Reading mutations in a minibinder against a bacterial PBP domain protein

How can a small helical protein fit a surface that mixes greasy and polar chemistry? This site on a bacterial PBP domain-containing protein sets tyrosines, prolines and leucines among charged side chains and backbone groups. A binder must cover nonpolar surface without stranding polar atoms away from water. All structures and binding effects here come from computation, with nothing measured in a laboratory.

Target sequence: MKKLAFAATLIFSMMGAQNAMANGAISVLGDPCTAPLAQKLGEAFTKKTGKNVKVEAEACAAGIYKASQGDVNVGVSTHEVVLSYLPEGTVNTVIAKAPTVVLVNKNNPINDLKLQQLKDILAGKIKNWKEVGGKDLEIKNVLLQPCTTTIFSKSAAPFGKDIKRLVPDKPMNPVAGTNKMVESDEGAMGLQIYGYESADVKVLTVDDLLPDEKTFPAKYKFYQDYNVVTRTNADSDTKAFVDFAVSPEGQEIVASMKHIRIKK

Starting 80-residue binder: MKLYKLSLKELKKHAEKFKKILEKAKKGDRKAITDAAFLFFAFEEAMYMTSPDSEKGKLIQEIYDELEKFLDEYKKKNRK

In silico complex, binder last:
């Protein structure tokens, strides 16, 4: 009863908006990392079909949860989708690979990290830029968004307990906030979705590489799946939107966002 | 997502409710498993937005680790 209802309410509040569905529109719930691509796909789908698409952004995995419950038509996320955690009838479609790049301050003379150096920084084994040929300056990690950091903690290198982190004083949009914090501190290193960096930060190469379709997946390895979560009983408009995302036209939009196409 | 905006006292109070959800999930309650997964996501966000050296950050990390351990074990047993 009352305590259980309060716990459920708290979970919904922490996940954001309760009613992402709009009358007559395909409701799409994502996060700051995933909403921009979903918005462009939605606009193009509306232009092609006349069917309205409404995209909203919340926490990084909120779309997975709400779509799996049927509370929105479509959830988008770069978090891992684990179907065994979710209700029966949950469907996941991967429509792109979202690359992660390393950002540093423009006044940082480093332009490249070897893969092992990057791993050692994120593990806390390297704590000063001088250890990789830069300034005598403490490395300060900007790790605001699970969609770019979880892949490193689970697949590349777990984060060290004692890494120095820049933590924002108050809530920030994690995409814009990462750019802002890296821009503002010469020792900062951030993780960002490629193409989302501002003009005021510097993108490093890793082993002299940037992510693109030529370096994917064998050479540059830091990609998350861009997941589209629906129900098996999704209506025809919702299914058509997902089909559009993997169509040639949808995949050109994926590429325009510096995401890696699933199909060419 | 605003878990990191709770005071330490509020977080401790809610942590007991979160642990009850985890206990139900360990017993196979289907709703509790899904709820635990979304608590895990909420604690992950809070972990990135809170100083790990603070008492609050340490509590967030503790709960995150418990949820991760259960969910990883559950995932391995229930591959789909």
């Amino acid at each position: 009863m009352k305590k259980l209802a309060f716990a459920a309410t708290l979970i919904f509040s922490m996940m954001g908006a309760q009613n992402a569905m709009a009358n007559g529109a395909i409701s799409v719930l994502g996060d700051p990392c995933t909403a921009p691509l979903a918005q462009k796909l939605g606009e193009a789908f509306t232009k092609k079909t006349g069917k309205n698409v409404k995209v909203e952004a919340e926490a990084c995995a909120a779309g997975i949860y709400k779509a799996s419950q049927g509370d929105v038509n479509v959830g988008v996320s770069t978090h891992e989708v684990v179907l065994s955690y979710l209700p029966e009838g949950t469907v996941n479609t991967v429509i792109a690979k979202a690359p992660t790049v390393v950002l540093v301050n423009k006044n940082n003379p480093i332009n490249d990290l070897k893969l092992q150096q990057l791993k050692d920084i994120l593990a806390g084994k390297i704590k000063n830029w001088k250890e990789v040929g830069g300034k005598d300056l403490e490395i300060k990690n900007v790790l605001l968004q699970p969609c770019t950091t979880t892949i490193f903690s689970k697949s590349a290198a777990p984060f060290g307990k004692d890494i120095k982190r820049l933590v924002p004083d108050k809530p920030m949009n994690p995409v814009a906030g990462t750019n802002k914090m890296v821009e503002s501190d010469e020792g900062a290193m951030g993780l960002q979705i490629y193409g989302y960096e501002s003009a005021d930060v510097k993108v490093l190469t890793v082993d002299d590489l940037l992510p693109d379709e030529k370096t994917f997946p064998a050479k540059y390895k830091f990609y998350q799946d861009y997941n589209v979560v629906t129900r098996t009983n999704a209506d025809s408009d919702t299914k058509a939107f997902v089909d559009f995302a993997v169509s040639p036209e949808g995949q050109e939009i994926v590429a325009s966002m510096k995401h890696i196409r699933i199909k060419k | 997502m605003k878990l990191y905006k709770l005071s330490l006292k509020e977080l401790k109070k809610h942590a007991e409710k979160f642990k009850k959800i985890l206990e139900k999930a360990k017993k196979g309650d289907r709703k509790a498993i899904t709820d635990a997964a979304f608590l895990f996501f909420a604690f992950e966000e809070a972990m990135y937005m809170t100083s790990p050296d603070s008492e609050k950050g340490k509590l967030i990390q503790e709960i995150y680790d418990e949820l991760e351990k259960f969910l990883d074990e559950y995932k391995k047993k229930n591959r789909k």

Each mutant is built on the current lead, the best design so far.

In the starting binder, F18 touches target L10, F38 rests on target Y65, and L71 meets target Y85 through packing and a backbone hydrogen bond. What does F18D/F38Y/L71Q do? It is predicted to destabilize the complex greatly and is dropped. The binder shifts, with Y38 on target A62 and Y65, Q71 hydrogen-bonded to target Y85, and D18 lacking a steady partner. Making nonpolar contact residues more polar may cost more than the new contacts repay.

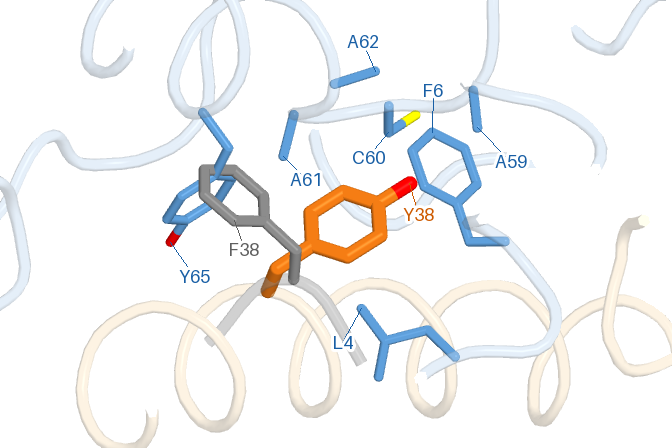
F38Y near target A62 and Y65, with the old side chain gray, the new one orange and target residues blue. Only one of the repeated predictions is pictured each time, with dashes for its possible hydrogen bonds; a bond that most other predictions lack is treated as absent in the text.

Binder H14 lies against target F6 and L10, F40 has no steady contact, and L71 holds target Y85. How does H14E/F40Y/L71W fare? Predicted affinity falls steeply. E14 and Y40 make no lasting contact, while W71 touches target Y85 without the backbone bond. The binder moves, and its Y48 loses a hydrogen bond to target T149, suggesting a disturbance that spreads beyond the mutated sites.

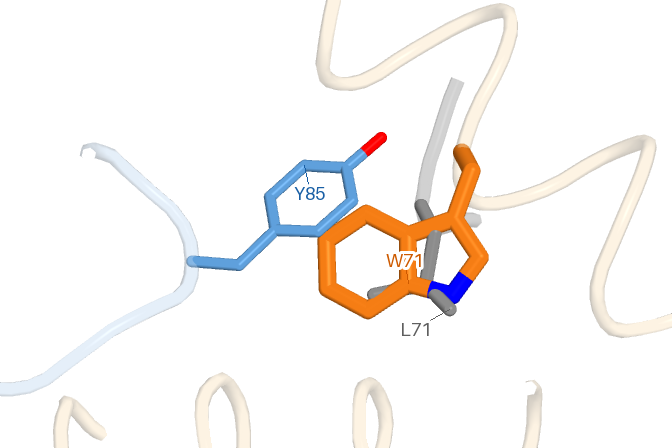
L71W beside target Y85.

What follows from M1A/R30W/L71R, where binder M1 touches target A59, R30 bonds to the backbone of target S84 and L86, and L71 sits on target Y85? This mutant is predicted to bind far more weakly. A1 loses contact, W30 spreads over target S84 through P87 without those hydrogen bonds, and R71 keeps its backbone bond but trades packing for a salt bridge to target E80. The gains apparently cannot cover the losses.

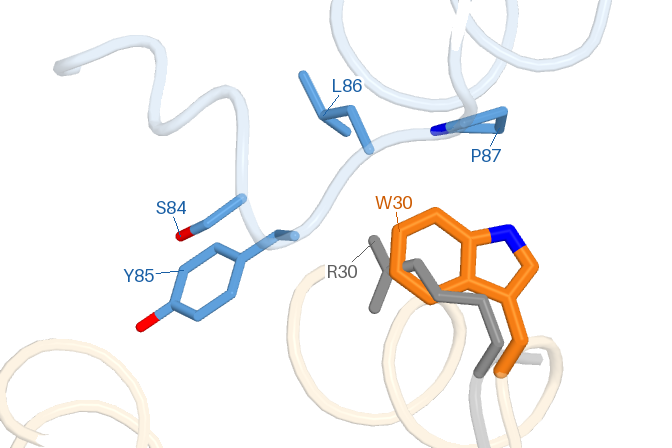
R30W with target S84, Y85, L86 and P87.

Binder F38 covers target Y65, A42 has no steady partner, and K75 pairs with target E80 while lying across V82 and Y85. How does F38L/A42L/K75V compare? The calculation strongly disfavors it. In a shifted pose, L38 still meets target Y65, L42 grazes target L10, and V75 retains only target Y85. Losing the salt bridge, along with binder L71's backbone bond, is a plausible cause.

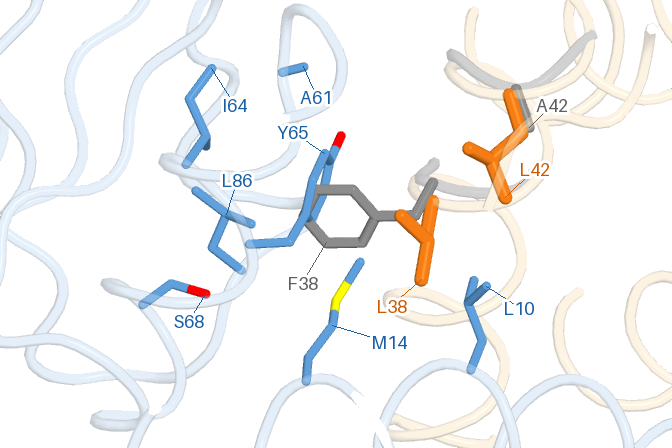
F38L and A42L among target L10, M14, A61 and Y65.

Binder R30 bonds to the backbone of target S84 and L86, F41 contacts target A61 and H79, and Y48 sits among target L143, L144, P146 and F159, hydrogen-bonding to T149 and R165. What is the effect of R30K/F41D/Y48F? Predicted affinity rises, making this the current lead. K30 keeps the backbone bonds, D41 hydrogen-bonds to target Y65 and H79, and F48 occupies much the same patch without bonding to target T149. Aspartate may suit the polar groups on those two target rings, though no mutation is tested alone.

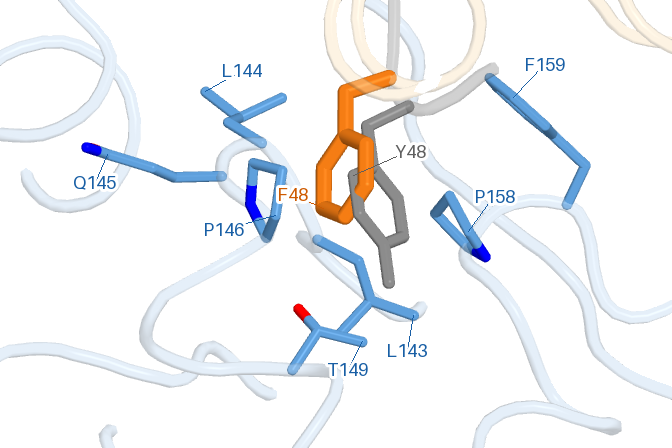
Y48F against target L143, L144, P146 and T149.

In this lead, I21 touches target A7, T50 skims target F159, R165 and V167, and N78 just reaches target S84. Where does I21M/T50M/N78L leave the complex? It is predicted to destabilize it, so the lead stands. M21 loses contact, and M50 and L78 remain marginal. Binder K75 also lets go of target E80 and V82, an indirect change that may explain the decline.

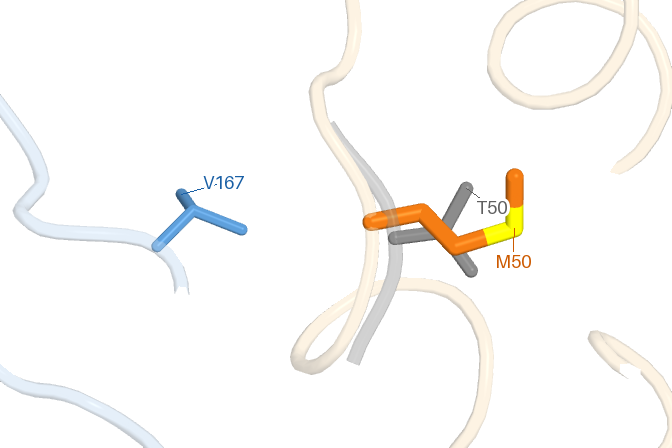
T50M near target V167.

Binder F40 has no steady target contact, and S51 only brushes target V167. What happens with F40R/S51H? The mutant is predicted to bind more tightly and becomes the current lead, retaining R30K/F41D/Y48F. R40 makes glancing contact with target Y65 and Y85, and H51 still only brushes target V167. These contacts do not explain the gain.

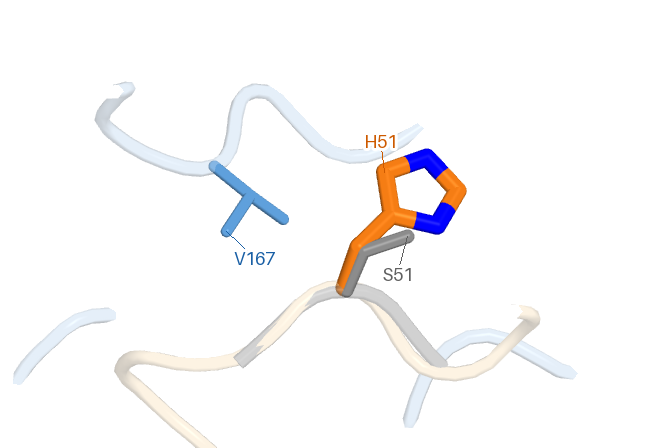
S51H near target V167.

Binder E44 hydrogen-bonds to target H79 and rests on P146, while L71 holds target Y85. How does the calculation judge E44R/L71Y? It disfavors the pair. R44 bonds to the backbone of target P146 instead, Y71 lacks the backbone bond to target Y85, and binder K75 leaves target V82. A bulky ring at position 71 may fit this corner less well than leucine.

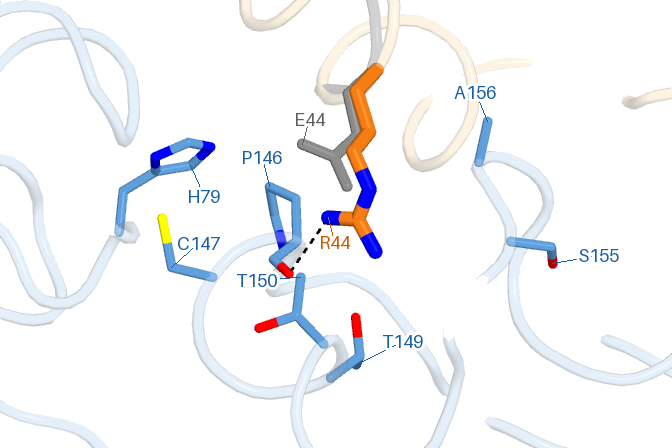
E44R with target H79, P146 and T149.

What about K5L/I33V, given that binder K5 now grazes target P171 and I33 leans on target Y85? Predicted affinity is essentially unchanged, and neither mutation is kept. L5 settles against target P171, and V33 still reaches target Y85. The shorter branched side chain seems sufficient, while the firmer proline contact brings no evident benefit.

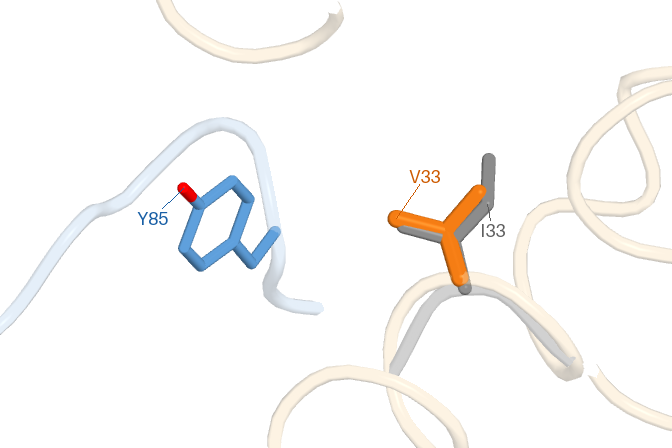
I33V beside target Y85.

Binder E44 engages target H79 and P146, whereas D72 scarcely reaches target Y85. What does E44Y/D72Y change? The calculation shows no real preference, so the lead stays. Y44 rests on target P146 without bonding to H79, and Y72 remains peripheral. That hydrogen bond therefore looks dispensable, or replaceable by ring packing.

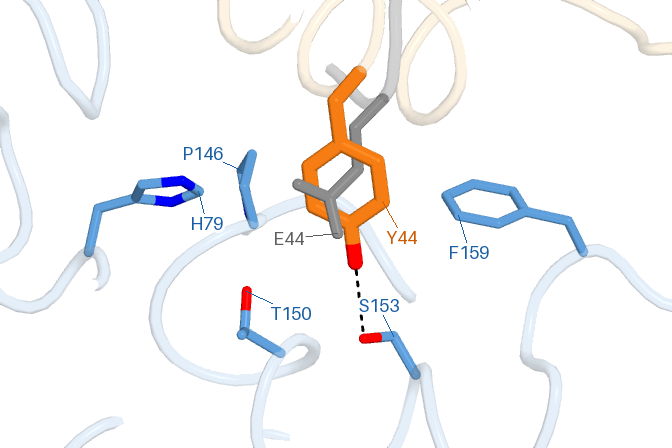
E44Y near target H79 and P146.

Binder M49 touches target P174, P52 skims target V167, and K75 spans target E80, V82 and Y85. How does M49E/P52F/K75Y perform? It is predicted to bind much more weakly. E49 only grazes target L144 and R165, F52 gains target K161 and R165, and Y75 keeps the packing but cannot form the salt bridge. Binder F48 also loses target L144 and Q145. The lost charge pair and reduced nonpolar contact around positions 48 and 49 may both contribute.

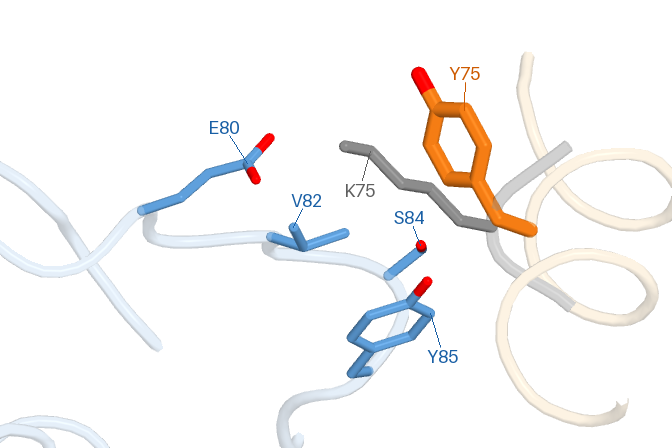
K75Y with target E80, V82, S84 and Y85.

With binder I33 on target Y85 and F38 on target A62 and Y65, what comes of I33L/F38W? Predicted binding holds about level, and the lead is retained. Both replacements preserve those contacts, and W38 also reaches target K66. These positions appear to have room for different hydrophobic shapes.

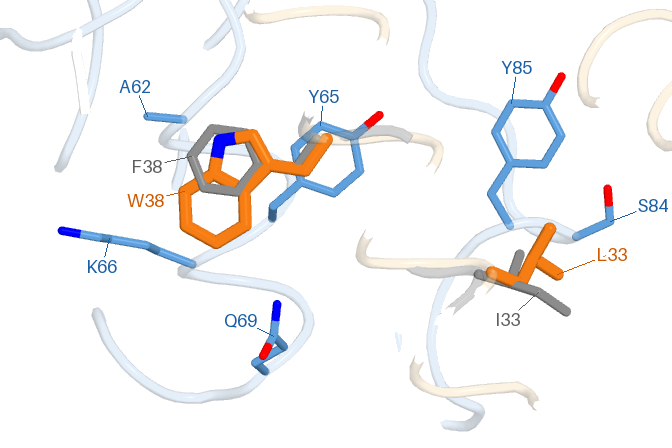
F38W and I33L with target A62, Y65, K66 and Y85.

Binder E44 contacts target H79 and P146, E45 touches target A59, and L71 holds target Y85. What results from E44K/E45Q/L71F? Predicted affinity drops sharply. K44 and Q45 both lie on target P146, and F71 loses the backbone bond to target Y85. Binder K75 loses its salt bridge and binder F48 some packing. A ring at position 71 is again a suspect, although the added positive charge could also matter.

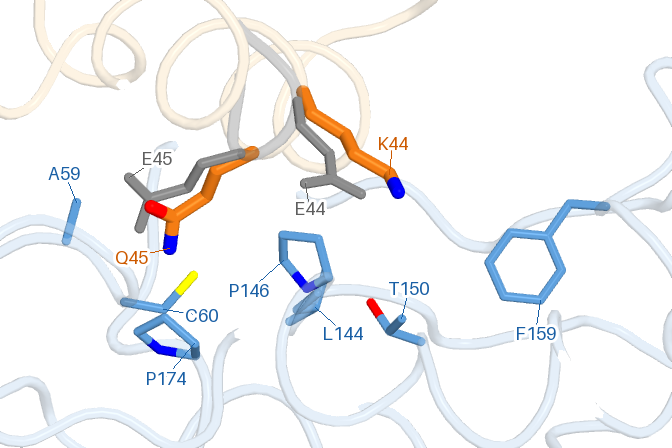
E45Q and E44K near target A59, L144 and P146.

Binder I33 and F38 still rest on target Y85 and on target A62 and Y65, respectively. How does I33V/F38M turn out? It is predicted to leave the complex about as stable as before and is not carried forward. V33 keeps target Y85, M38 touches target I11, M14 and Y65, and binder L39 picks up target I11. An aromatic ring seems unnecessary at position 38.

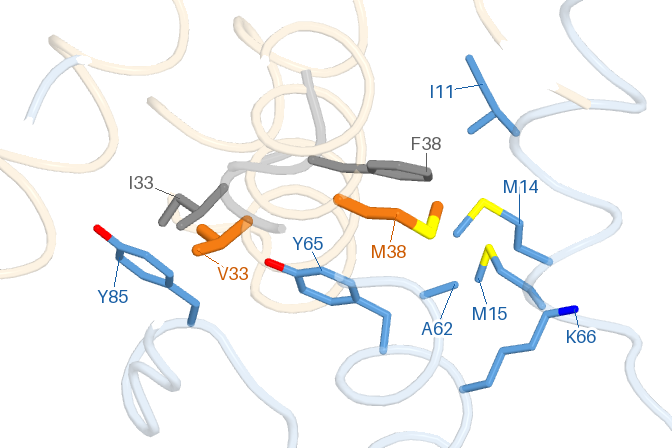
F38M and I33V with target I11, M14, Y65 and Y85.

Binder R40 skims target Y65 and Y85, D41 bonds to target Y65 beside A61 and H79, and E44 engages target H79 and P146. What does R40V/D41F/E44W bring? Predicted affinity falls. V40 has no steady contact, F41 covers target A59 through A61 and H79, and W44 bonds to the backbone of target P146 while reaching T149 and T150. The binder shifts, and its E45, F48 and M49 lose contacts. The large rings may displace the helix while sacrificing the bond to target Y65.

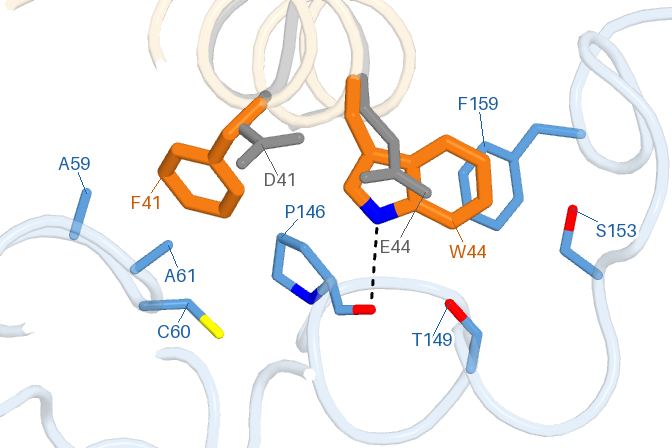
E44W and D41F among target A59, C60, A61, P146 and T149.

The best design overall carries R30K/F40R/F41D/Y48F/S51H. It is predicted to bind more tightly than the start, with a confidently modelled interface.

Final binder sequence: MKLYKLSLKELKKHAEKFKKILEKAKKGDKKAITDAAFLRDAFEEAMFMTHPDSEKGKLIQEIYDELEKFLDEYKKKNRK

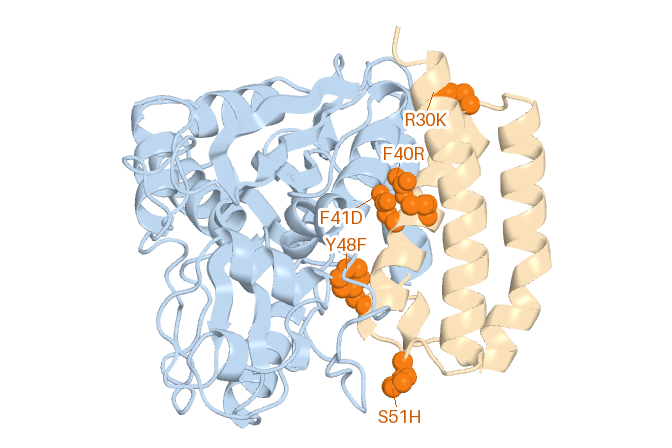
The final complex, with the target pale blue, the binder pale orange and side chains that differ from the start as orange spheres.

The predictions favor a binder whose second and third helices carry the interface. On the second, they favor a small hydrogen-bond acceptor, D41, beside target Y65 and H79, and an aromatic F48 on the patch around target L143, L144 and P146. These arrived together with K30, so their separate contributions are unknown, and R40 and H51 are likewise favored only as a pair. Binder positions 33 and 38 accept several hydrophobic side chains against target Y85 and Y65, and position 44 accepts glutamate or tyrosine against target P146.

On the third helix, the predictions favor leucine at 71, which joins binder Y74 around target Y85, and lysine at 75, whose carbon chain packs there while its charge meets target E80. Every mutant replacing L71 or K75 is disfavored, though each carries other mutations too. The calculations thus argue against polar or aromatic replacements at 71, against breaking the salt bridge to target E80, and against adding bulk that gains local contacts while unseating the rest of the binder.